Minibinder substitutions against a molybdopterin synthase sulfur carrier subunit

The target is the molybdopterin synthase sulfur carrier subunit from unclassified Caldilineaceae.

Target sequence: MGRLAAVPPDLPQGKRRTVNVRLVLFAGLRQAAGFKRETVTLPEDATVGDLLESRVPDLLGRTFYVAVNEEFAQRDTVLHEGDEVALLPPVSGGQTCPPCSPSPRPPAPSH

Starting binder: PPPISDAELIRRARVIAEELNGEPSEAGVRRAARKLRRLMRNVSAGQVLKVIYFLDKFAAGLENEDYFDMLIERLLVVLPAKQ

The two are predicted to dock like this:
Amino acid sequence: MGRLAAVPPDLPQGKRRTVNVRLVLFAGLRQAAGFKRETVTLPEDATVGDLLESRVPDLLGRTFYVAVNEEFAQRDTVLHEGDEVALLPPVSGGQTCPPCSPSPRPPAPSH
Amino acid sequence: PPPISDAELIRRARVIAEELNGEPSEAGVRRAARKLRRLMRNVSAGQVLKVIYFLDKFAAGLENEDYFDMLIERLLVVLPAKQ
């Protein structure tokens, strides 16, 4: 079996539990992350914040609502097996990203 | 007037969702959003969340899912500011 030289006594014990949670993204968060729904495996006692850092770190600086199992929650909410975490962005009529092209488009050169 | 019950809220949201699915267009999204915002004028944030979950589940696997994504985005205005 081709494996890394893992030391058998240091192998993660079968006693270290992981949980599988579903992450659901809404609206523009889907485009920002590149997916709508995904199952994420996390260590036992992981929080919503841990989920975000693990799977969607690029969203950490954004403002959004968090819901767990159809109820609003906080980022320090501890997650359990089978939980569904939803991220709902705040209203933004335009998800325009002006840093790339903040000025109006100039017309084509007419020379 | 008293807030709409969860069951009636979802029943009305389903009718609006079916209308959008039958006419999937930007105009349809705008119409659906207007109806839902009016419907949810006096509901709790938890009820708004229930409608959003309903719409997402309703649209799951439909060819028109992108229009429902647009609809949901337009409904987020009814959520109260996070404290």

All structures and binding effects described here are predicted by computation, and none has been measured.

Mutant 1. The predicted binding call for Leu76→Val with Leu79→Ser, against the starting binder, is a loss. In binder helix 4, Leu76 rests on target Leu88 and Pro89, and Leu79 on target Tyr65 and Phe72. Val76 reaches only Pro89, and Ser79 has no lasting partner. The pose shifts, and binder Pro80 loses its backbone hydrogen bond to Tyr65. Shrinking both side chains probably removes too much hydrophobic cover. The starting binder remains the incumbent.

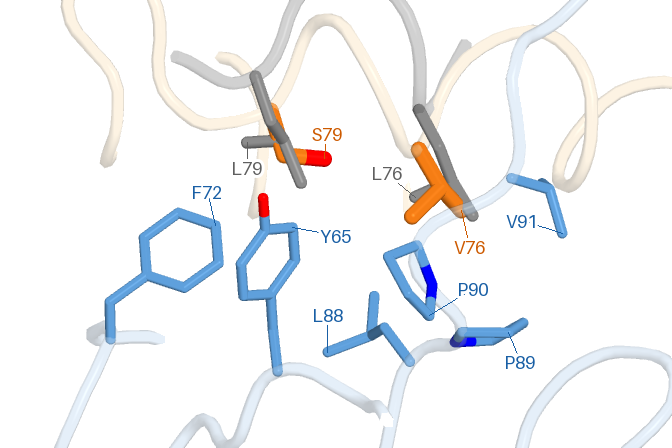
Leu76→Val and Leu79→Ser near target Tyr65, Phe72, Leu88 and Pro89, with old side chains gray, new ones orange and target residues blue. Here and below, any dashes link polar atoms that lie close in one sampled model; the description keeps to bonds found in a majority of the models.

Mutant 2. With Leu49→Met, the binder is predicted to grip the target worse. Leu49, in helix 3, lies against target Ala67, Glu70, Glu71, Phe72 and Leu88. Methionine keeps all but Glu71, so the contacts explain little, though branched leucine may fit better than a more flexible chain. Leu49 stays.

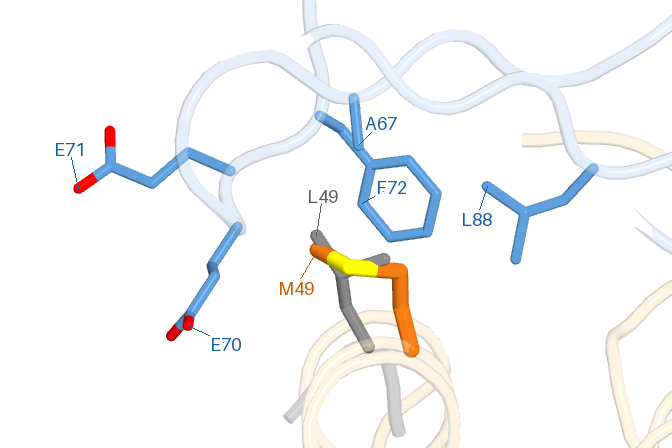
Leu49→Met among target Ala67, Glu70, Glu71, Phe72 and Leu88.

Mutant 3. For Asp69→Lys, the computed binding outlook is negative. Asp69, in helix 4, forms salt bridges with target Arg30 and Lys36, whereas the mutant cannot be placed reliably on the target. A positive charge facing these basic residues plausibly turns attraction into repulsion. The incumbent stands.

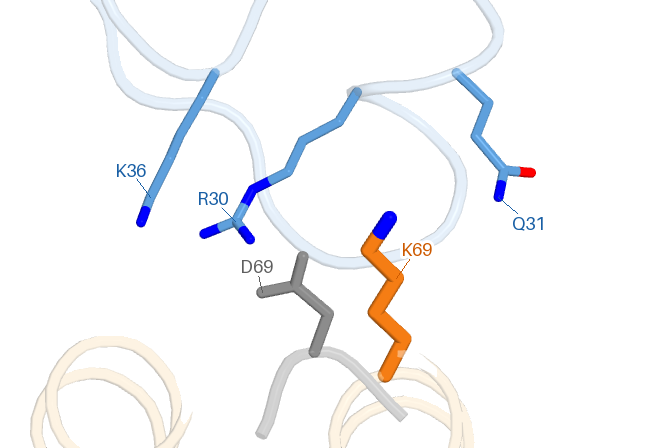
Asp69→Lys beside target Arg30, Gln31 and Lys36.

Mutant 4. In the Pro80→Ser mutant, modelled engagement of the target intensifies greatly. Near the end of helix 4, Pro80's backbone hydrogen bond to target Tyr65 gives way to glancing contact with Tyr65, Pro90 and Val91. Elsewhere, binder Tyr53 gains a hydrogen bond to the backbone of target Glu70, and binder Leu76 and Gln83 settle against target Val91 and Phe72, respectively. Removing proline may relax the helix end and let the wider interface seat better. This mutant becomes the incumbent.

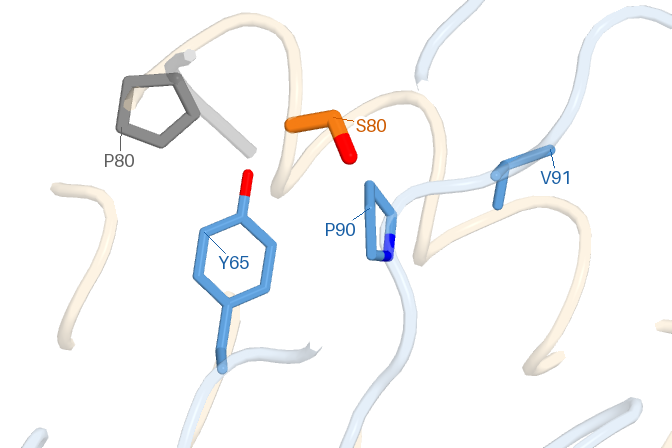
Pro80→Ser near target Tyr65, Pro90 and Val91, with the old binder superposed on the new pose.

Mutant 5. For Leu39→Glu, Val43→Ala, Gly46→Ser and Asp56→Glu, the predicted affinity flag is up. Binder positions 39 (helix 2) and 43 (a loop) have no stable target contact before or after, and position 46 (helix 3) still only grazes target Phe72. Further along helix 3, Glu56 keeps aspartate's contact with target Phe26 and salt bridge with target Arg37, adds Val24 and drops the Arg30 bridge. Binder Lys57 also loses target Glu70, and binder Leu79 loses target Tyr65. Glutamate's reach may help, but its effect is not isolated. All four substitutions carry forward.

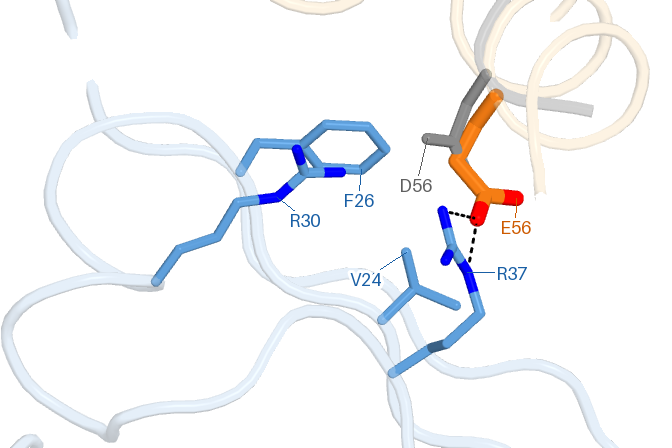
Asp56→Glu with target Val24, Phe26, Arg30 and Arg37.

Mutant 6. The computed binding call for Glu65→Met is a large loss. Glu65, in helix 4, pairs with target Lys36 and Arg37, while neutral methionine finds no steady partner. Binder Lys57 switches from target Glu84 to Glu70, and binder Tyr53 loses its hydrogen bond to the Glu70 backbone. The acid at position 65 appears to be an important anchor, and it stays.

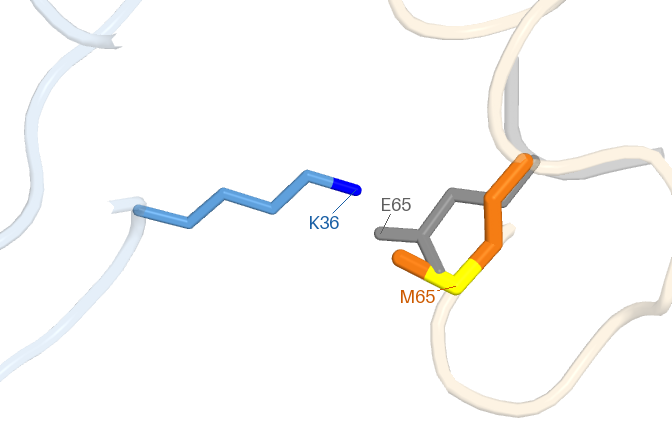
Glu65→Met near target Lys36, with the old binder superposed on the new pose.

Mutant 7. With Tyr53→Lys, the binder is expected to grip the target far worse. From helix 3, Tyr53 hydrogen-bonds to the target backbone at Ala67, Glu70 and Glu84 and leans on Ala67, Glu70 and Ala86. Lysine touches Glu70 and forms a salt bridge with Glu84 but loses the rest, and binder Ile52 leaves target Leu88. The new ion pair may not repay the cost of putting a charge in a partly nonpolar site. The incumbent is kept.

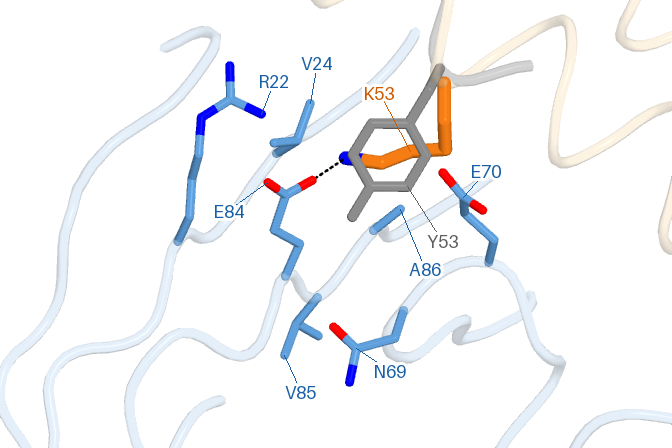
Tyr53→Lys near target Arg22, Glu70, Glu84 and Ala86.

Mutant 8. For Tyr53→Ile with Asp69→Glu, the predicted binding outlook is positive. Ile53 gives up tyrosine's hydrogen bonds and touches only target Glu70, and binder Ile52 again leaves target Leu88, so those lost contacts are apparently dispensable here. Glu69 retains the salt bridges with target Arg30 and Lys36. Binder Glu56 and Glu65 now also pair with Arg30, and binder Lys57 regains Glu70. The richer charge network may outweigh the reduced packing, though neither substitution can be credited alone. Both enter the incumbent.

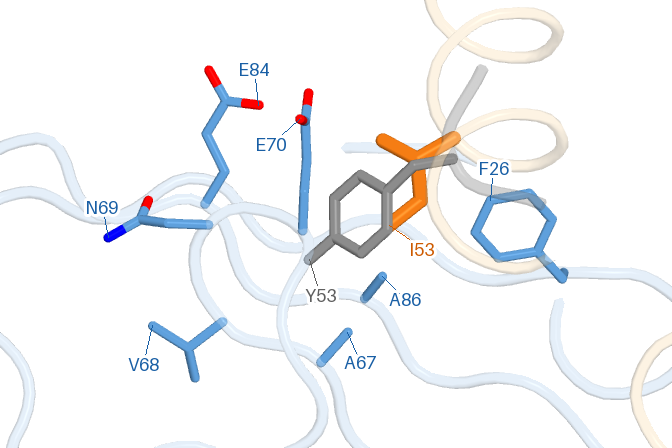
Tyr53→Ile near target Phe26, Ala67, Glu70, Glu84 and Ala86.

Mutant 9. With Glu56→Arg, Lys57→Val, Glu65→Asp and Glu69→Arg, modelled engagement wanes sharply. In the incumbent, these glutamates pair with the basic patch of target Arg30, Lys36 and Arg37, while Lys57, in helix 3, bridges target Glu70 and Glu84. The mutant has no dependable docking arrangement. The charge reversals are likely contributors, but the individual effects cannot be separated. Nothing carries forward.

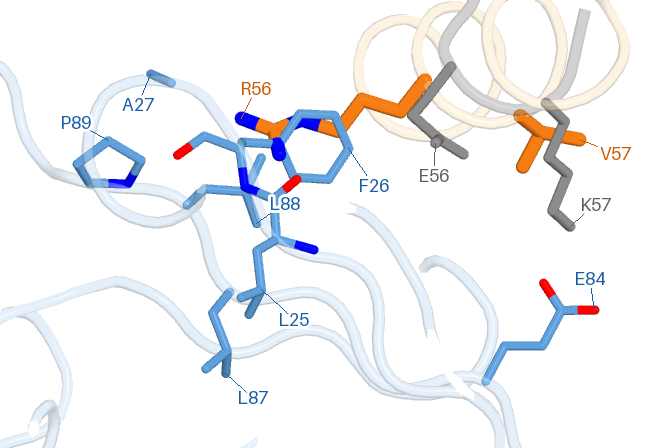
Glu56→Arg and Lys57→Val with target Phe26, Glu84 and Leu88, the mutant overlaid on the earlier design's pose.

Mutant 10. For Leu49→Tyr with Glu69→Asp, predicted affinity is flagged far down. Tyr49 keeps target Ala67 and Leu88 but trades Glu71 and Phe72 for Glu70 and Ala86, and binder Ile53 gains target Phe26. Asp69 still bridges target Arg30 and Lys36, yet binder Glu56 and Glu65 lose Arg30, and binder Lys57 loses Glu70. The bulky ring may fit poorly, the shorter acid may loosen the charge network, or both. The incumbent stands.

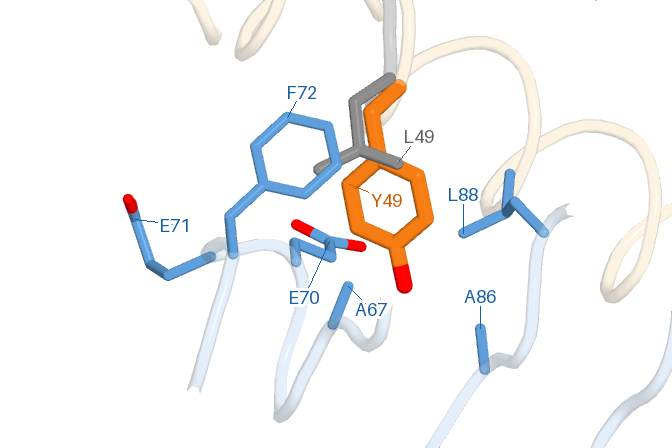
Leu49→Tyr among target Ala67, Glu70, Glu71, Phe72, Ala86 and Leu88.

Mutant 11. The predicted binding call for Ser5→Pro with Lys57→Arg is essentially no change. Binder position 5, in a loop, makes no lasting target contact in either form. Arg57 preserves lysine's salt bridges with target Glu70 and Glu84 and lies against Glu70, but it also approaches the like charge of target Arg22. Binder Leu79 loses target Phe72. These effects may offset one another, and neither substitution is kept.

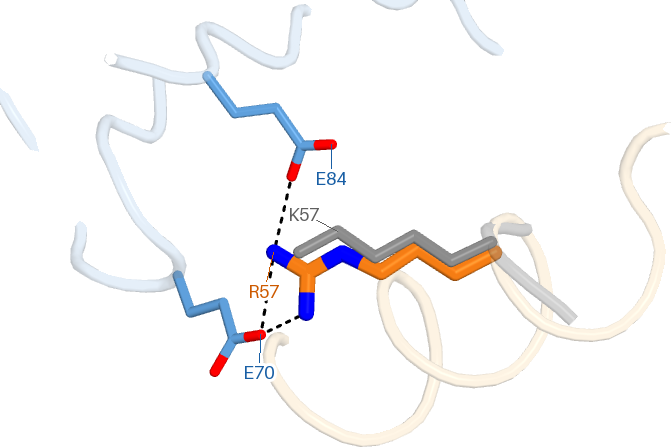
Lys57→Arg with target Glu70 and Glu84.

Mutant 12. With Arg37→Lys and Leu76→Ile, the binder is predicted to grip the target about the same. The binder's own position 37, in helix 2, has no steady target partner before or after. Ile76 keeps target Pro89 and loses target Leu88, which binder Ile52 picks up. That handover may explain the tolerance. The incumbent is unchanged.

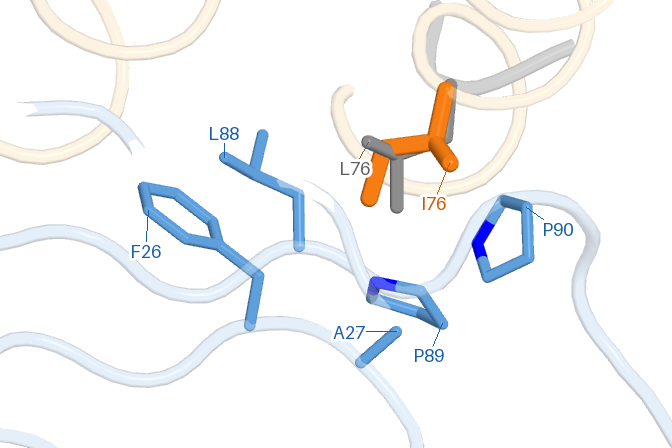
Leu76→Ile near target Phe26, Leu88 and Pro89.

Mutant 13. For Ile52→Lys, Glu65→Arg, Ile72→Thr and Glu73→Asp, the computed binding outlook is strongly negative. In the incumbent, Ile52 (helix 3) and Ile72 (helix 4) cover target Phe26, Glu73 touches target Ala27, and Glu65 pairs with the basic patch. No trustworthy pose emerges for the mutant. Polar groups around the aromatic ring and an arginine facing positive charges could each be responsible. The set is dropped.

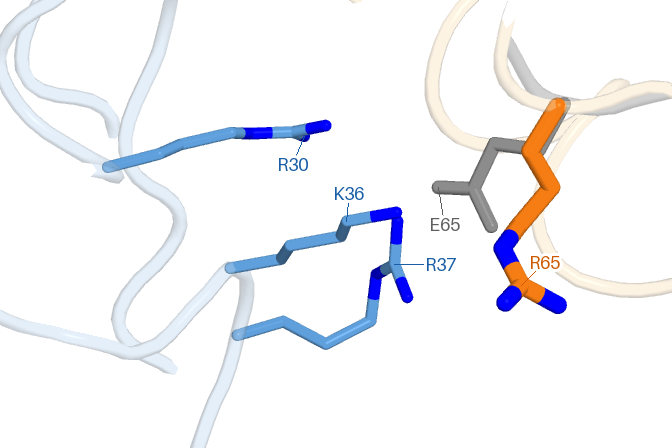
Glu65→Arg with target Arg30, Lys36 and Arg37, the mutant overlaid on the earlier design's pose.

Mutant 14. With Lys57→Arg alone, modelled engagement persists roughly unchanged. Arginine again maintains the salt bridges to target Glu70 and Glu84, adds packing against Glu70 and comes near target Arg22. Either basic side chain seems to serve, and Lys57 stays.

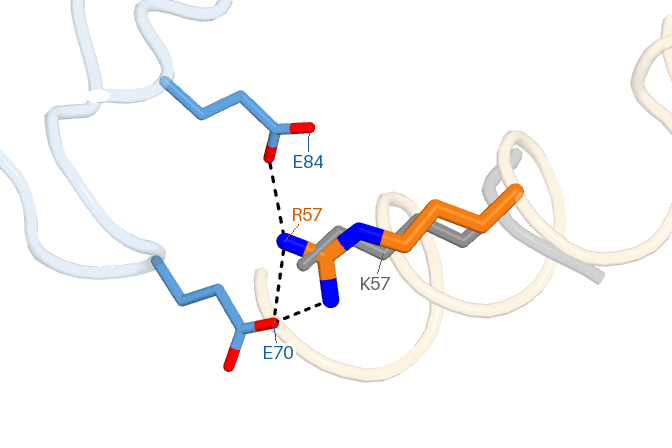
Lys57→Arg beside target Glu70 and Glu84.

Mutant 15. For Ala45→Ile, Leu49→His, Glu56→Pro and Asp66→Tyr, the predicted affinity flag is sharply down. In the incumbent's helix 3, Ala45 and Leu49 meet target Phe72, and Glu56 spans target Val24, Phe26, Arg30 and Arg37. Asp66, in helix 4, only brushes target Lys36. The mutant's placement is too uncertain to assign contacts. Proline may distort helix 3 while removing an acid, and histidine may be too polar for the leucine site. The incumbent remains.

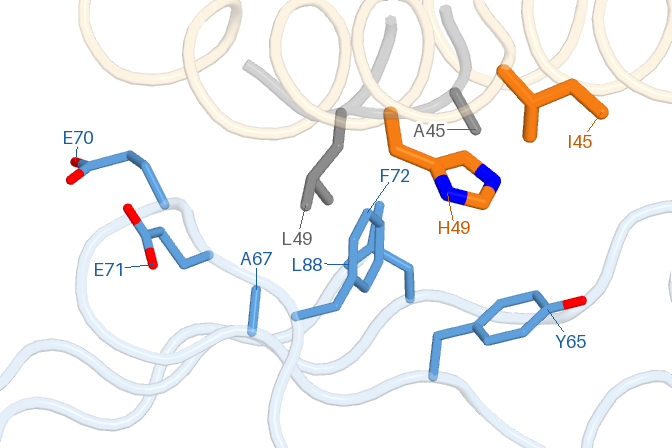
Leu49→His and Ala45→Ile near target Tyr65, Ala67, Phe72 and Leu88.

Mutant 16. The computed binding call for Glu56→Leu, Lys57→Met, Glu69→Ala and Glu73→Asp is a large loss. The first three remove charges that pair with the target's basic patch or with its Glu70 and Glu84, while the fourth shortens the side chain against target Ala27. No reliable complex results, suggesting that nonpolar side chains cannot replace this group of salt bridges. None is kept.

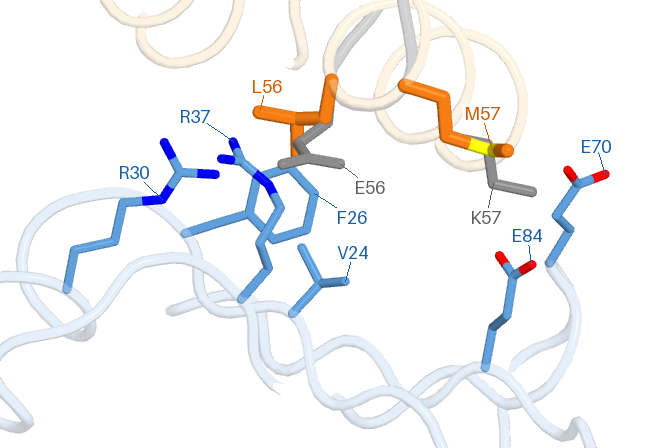
Glu56→Leu and Lys57→Met with target Phe26, Arg30, Arg37, Glu70 and Glu84, the mutant overlaid on the earlier design's pose.

Mutant 17. With Asn42→His, the binder is expected to hold the target about as well as before. Neither side chain at this loop position makes sustained target contact, which fits the neutral result. Asn42 stays.

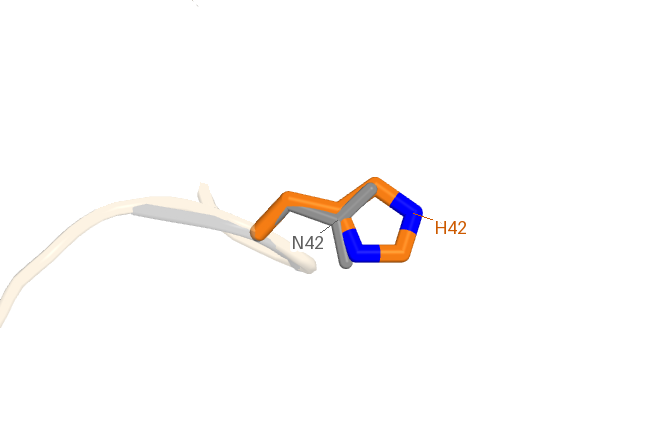
Asn42→His, with the old binder superposed on the new pose and no target residue near enough to draw.

Mutant 18. For Ile52→Ala, Asp66→Pro, Glu69→Lys and Leu76→Phe, the predicted binding outlook is strongly negative. In the incumbent, Ile52 covers target Phe26, Asp66 skims target Lys36, Glu69 bridges target Arg30 and Lys36, and Leu76 rests on target Leu88 and Pro89. The mutant has no well-defined pose. Lysine at position 69 is already unfavorable alone in mutant 3, and a proline in helix 4 and resized hydrophobic side chains may add to the cost. The incumbent stands.

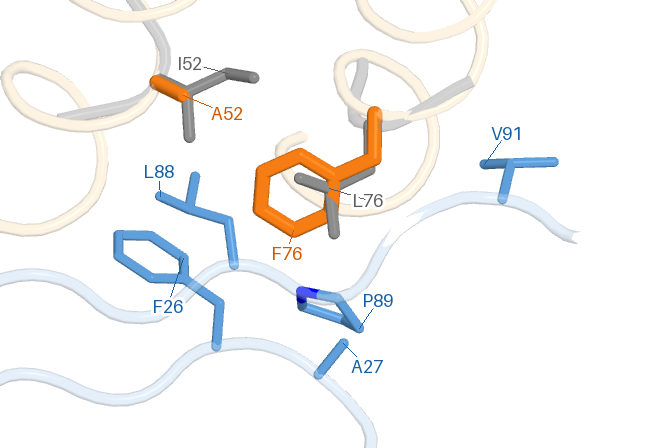
Leu76→Phe and Ile52→Ala with target Phe26, Leu88 and Pro89, the mutant overlaid on the earlier design's pose.

The best design overall is mutant 8, which carries Leu39→Glu, Val43→Ala, Gly46→Ser, Tyr53→Ile, Asp56→Glu, Asp69→Glu and Pro80→Ser. It is predicted to bind far better than the starting binder, and its interface is modelled with confidence.

Final sequence: PPPISDAELIRRARVIAEELNGEPSEAGVRRAARKLRREMRNASASQVLKVIIFLEKFAAGLENEDYFEMLIERLLVVLSAKQ

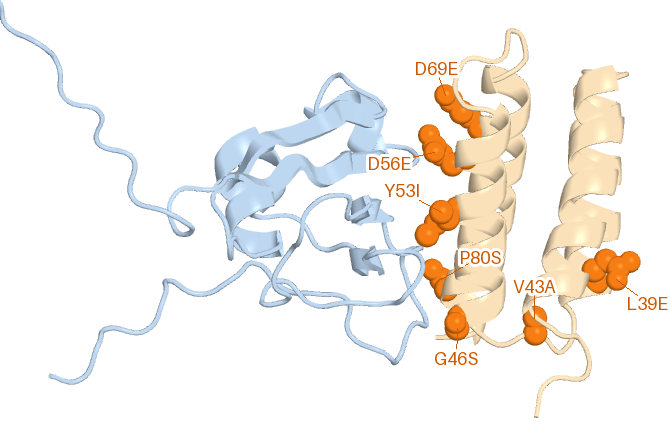
The whole final complex, with the target pale blue, the binder pale orange and side chains that differ from the start as orange spheres.

The predictions favor a binder whose helices 3 and 4 combine matched charges with hydrophobic packing. Binder positions 56, 65 and 69 should be acidic to meet target Arg30, Lys36 and Arg37, and all are glutamate in the best design. Single substitutions support the need for an acid at 65 and 69, while the preference for glutamate over aspartate rests on combined changes. Binder position 57 suits lysine or arginine, facing target Glu70 and Glu84.

For packing, the favored binder has leucine at 49 against target Ala67, Phe72 and Leu88, isoleucines at 52 and 72 over target Phe26, leucine or isoleucine at 76 by target Pro89, and leucine at 79 against target Tyr65 and Phe72. Position 53 accepts tyrosine or, alongside binder Glu69, isoleucine. Serine in place of proline at 80 is the only isolated predicted gain, and in the final model it hydrogen-bonds to the backbone of target Val91.

The predictions disfavor neutral or positive replacements for the acids facing the basic patch, lysine at 53, methionine at 49, and shrinking 76 and 79 together. Ring side chains at 49, polar residues over target Phe26 and new prolines in the contacting helices also look unfavorable, though they appear only in combination with other substitutions.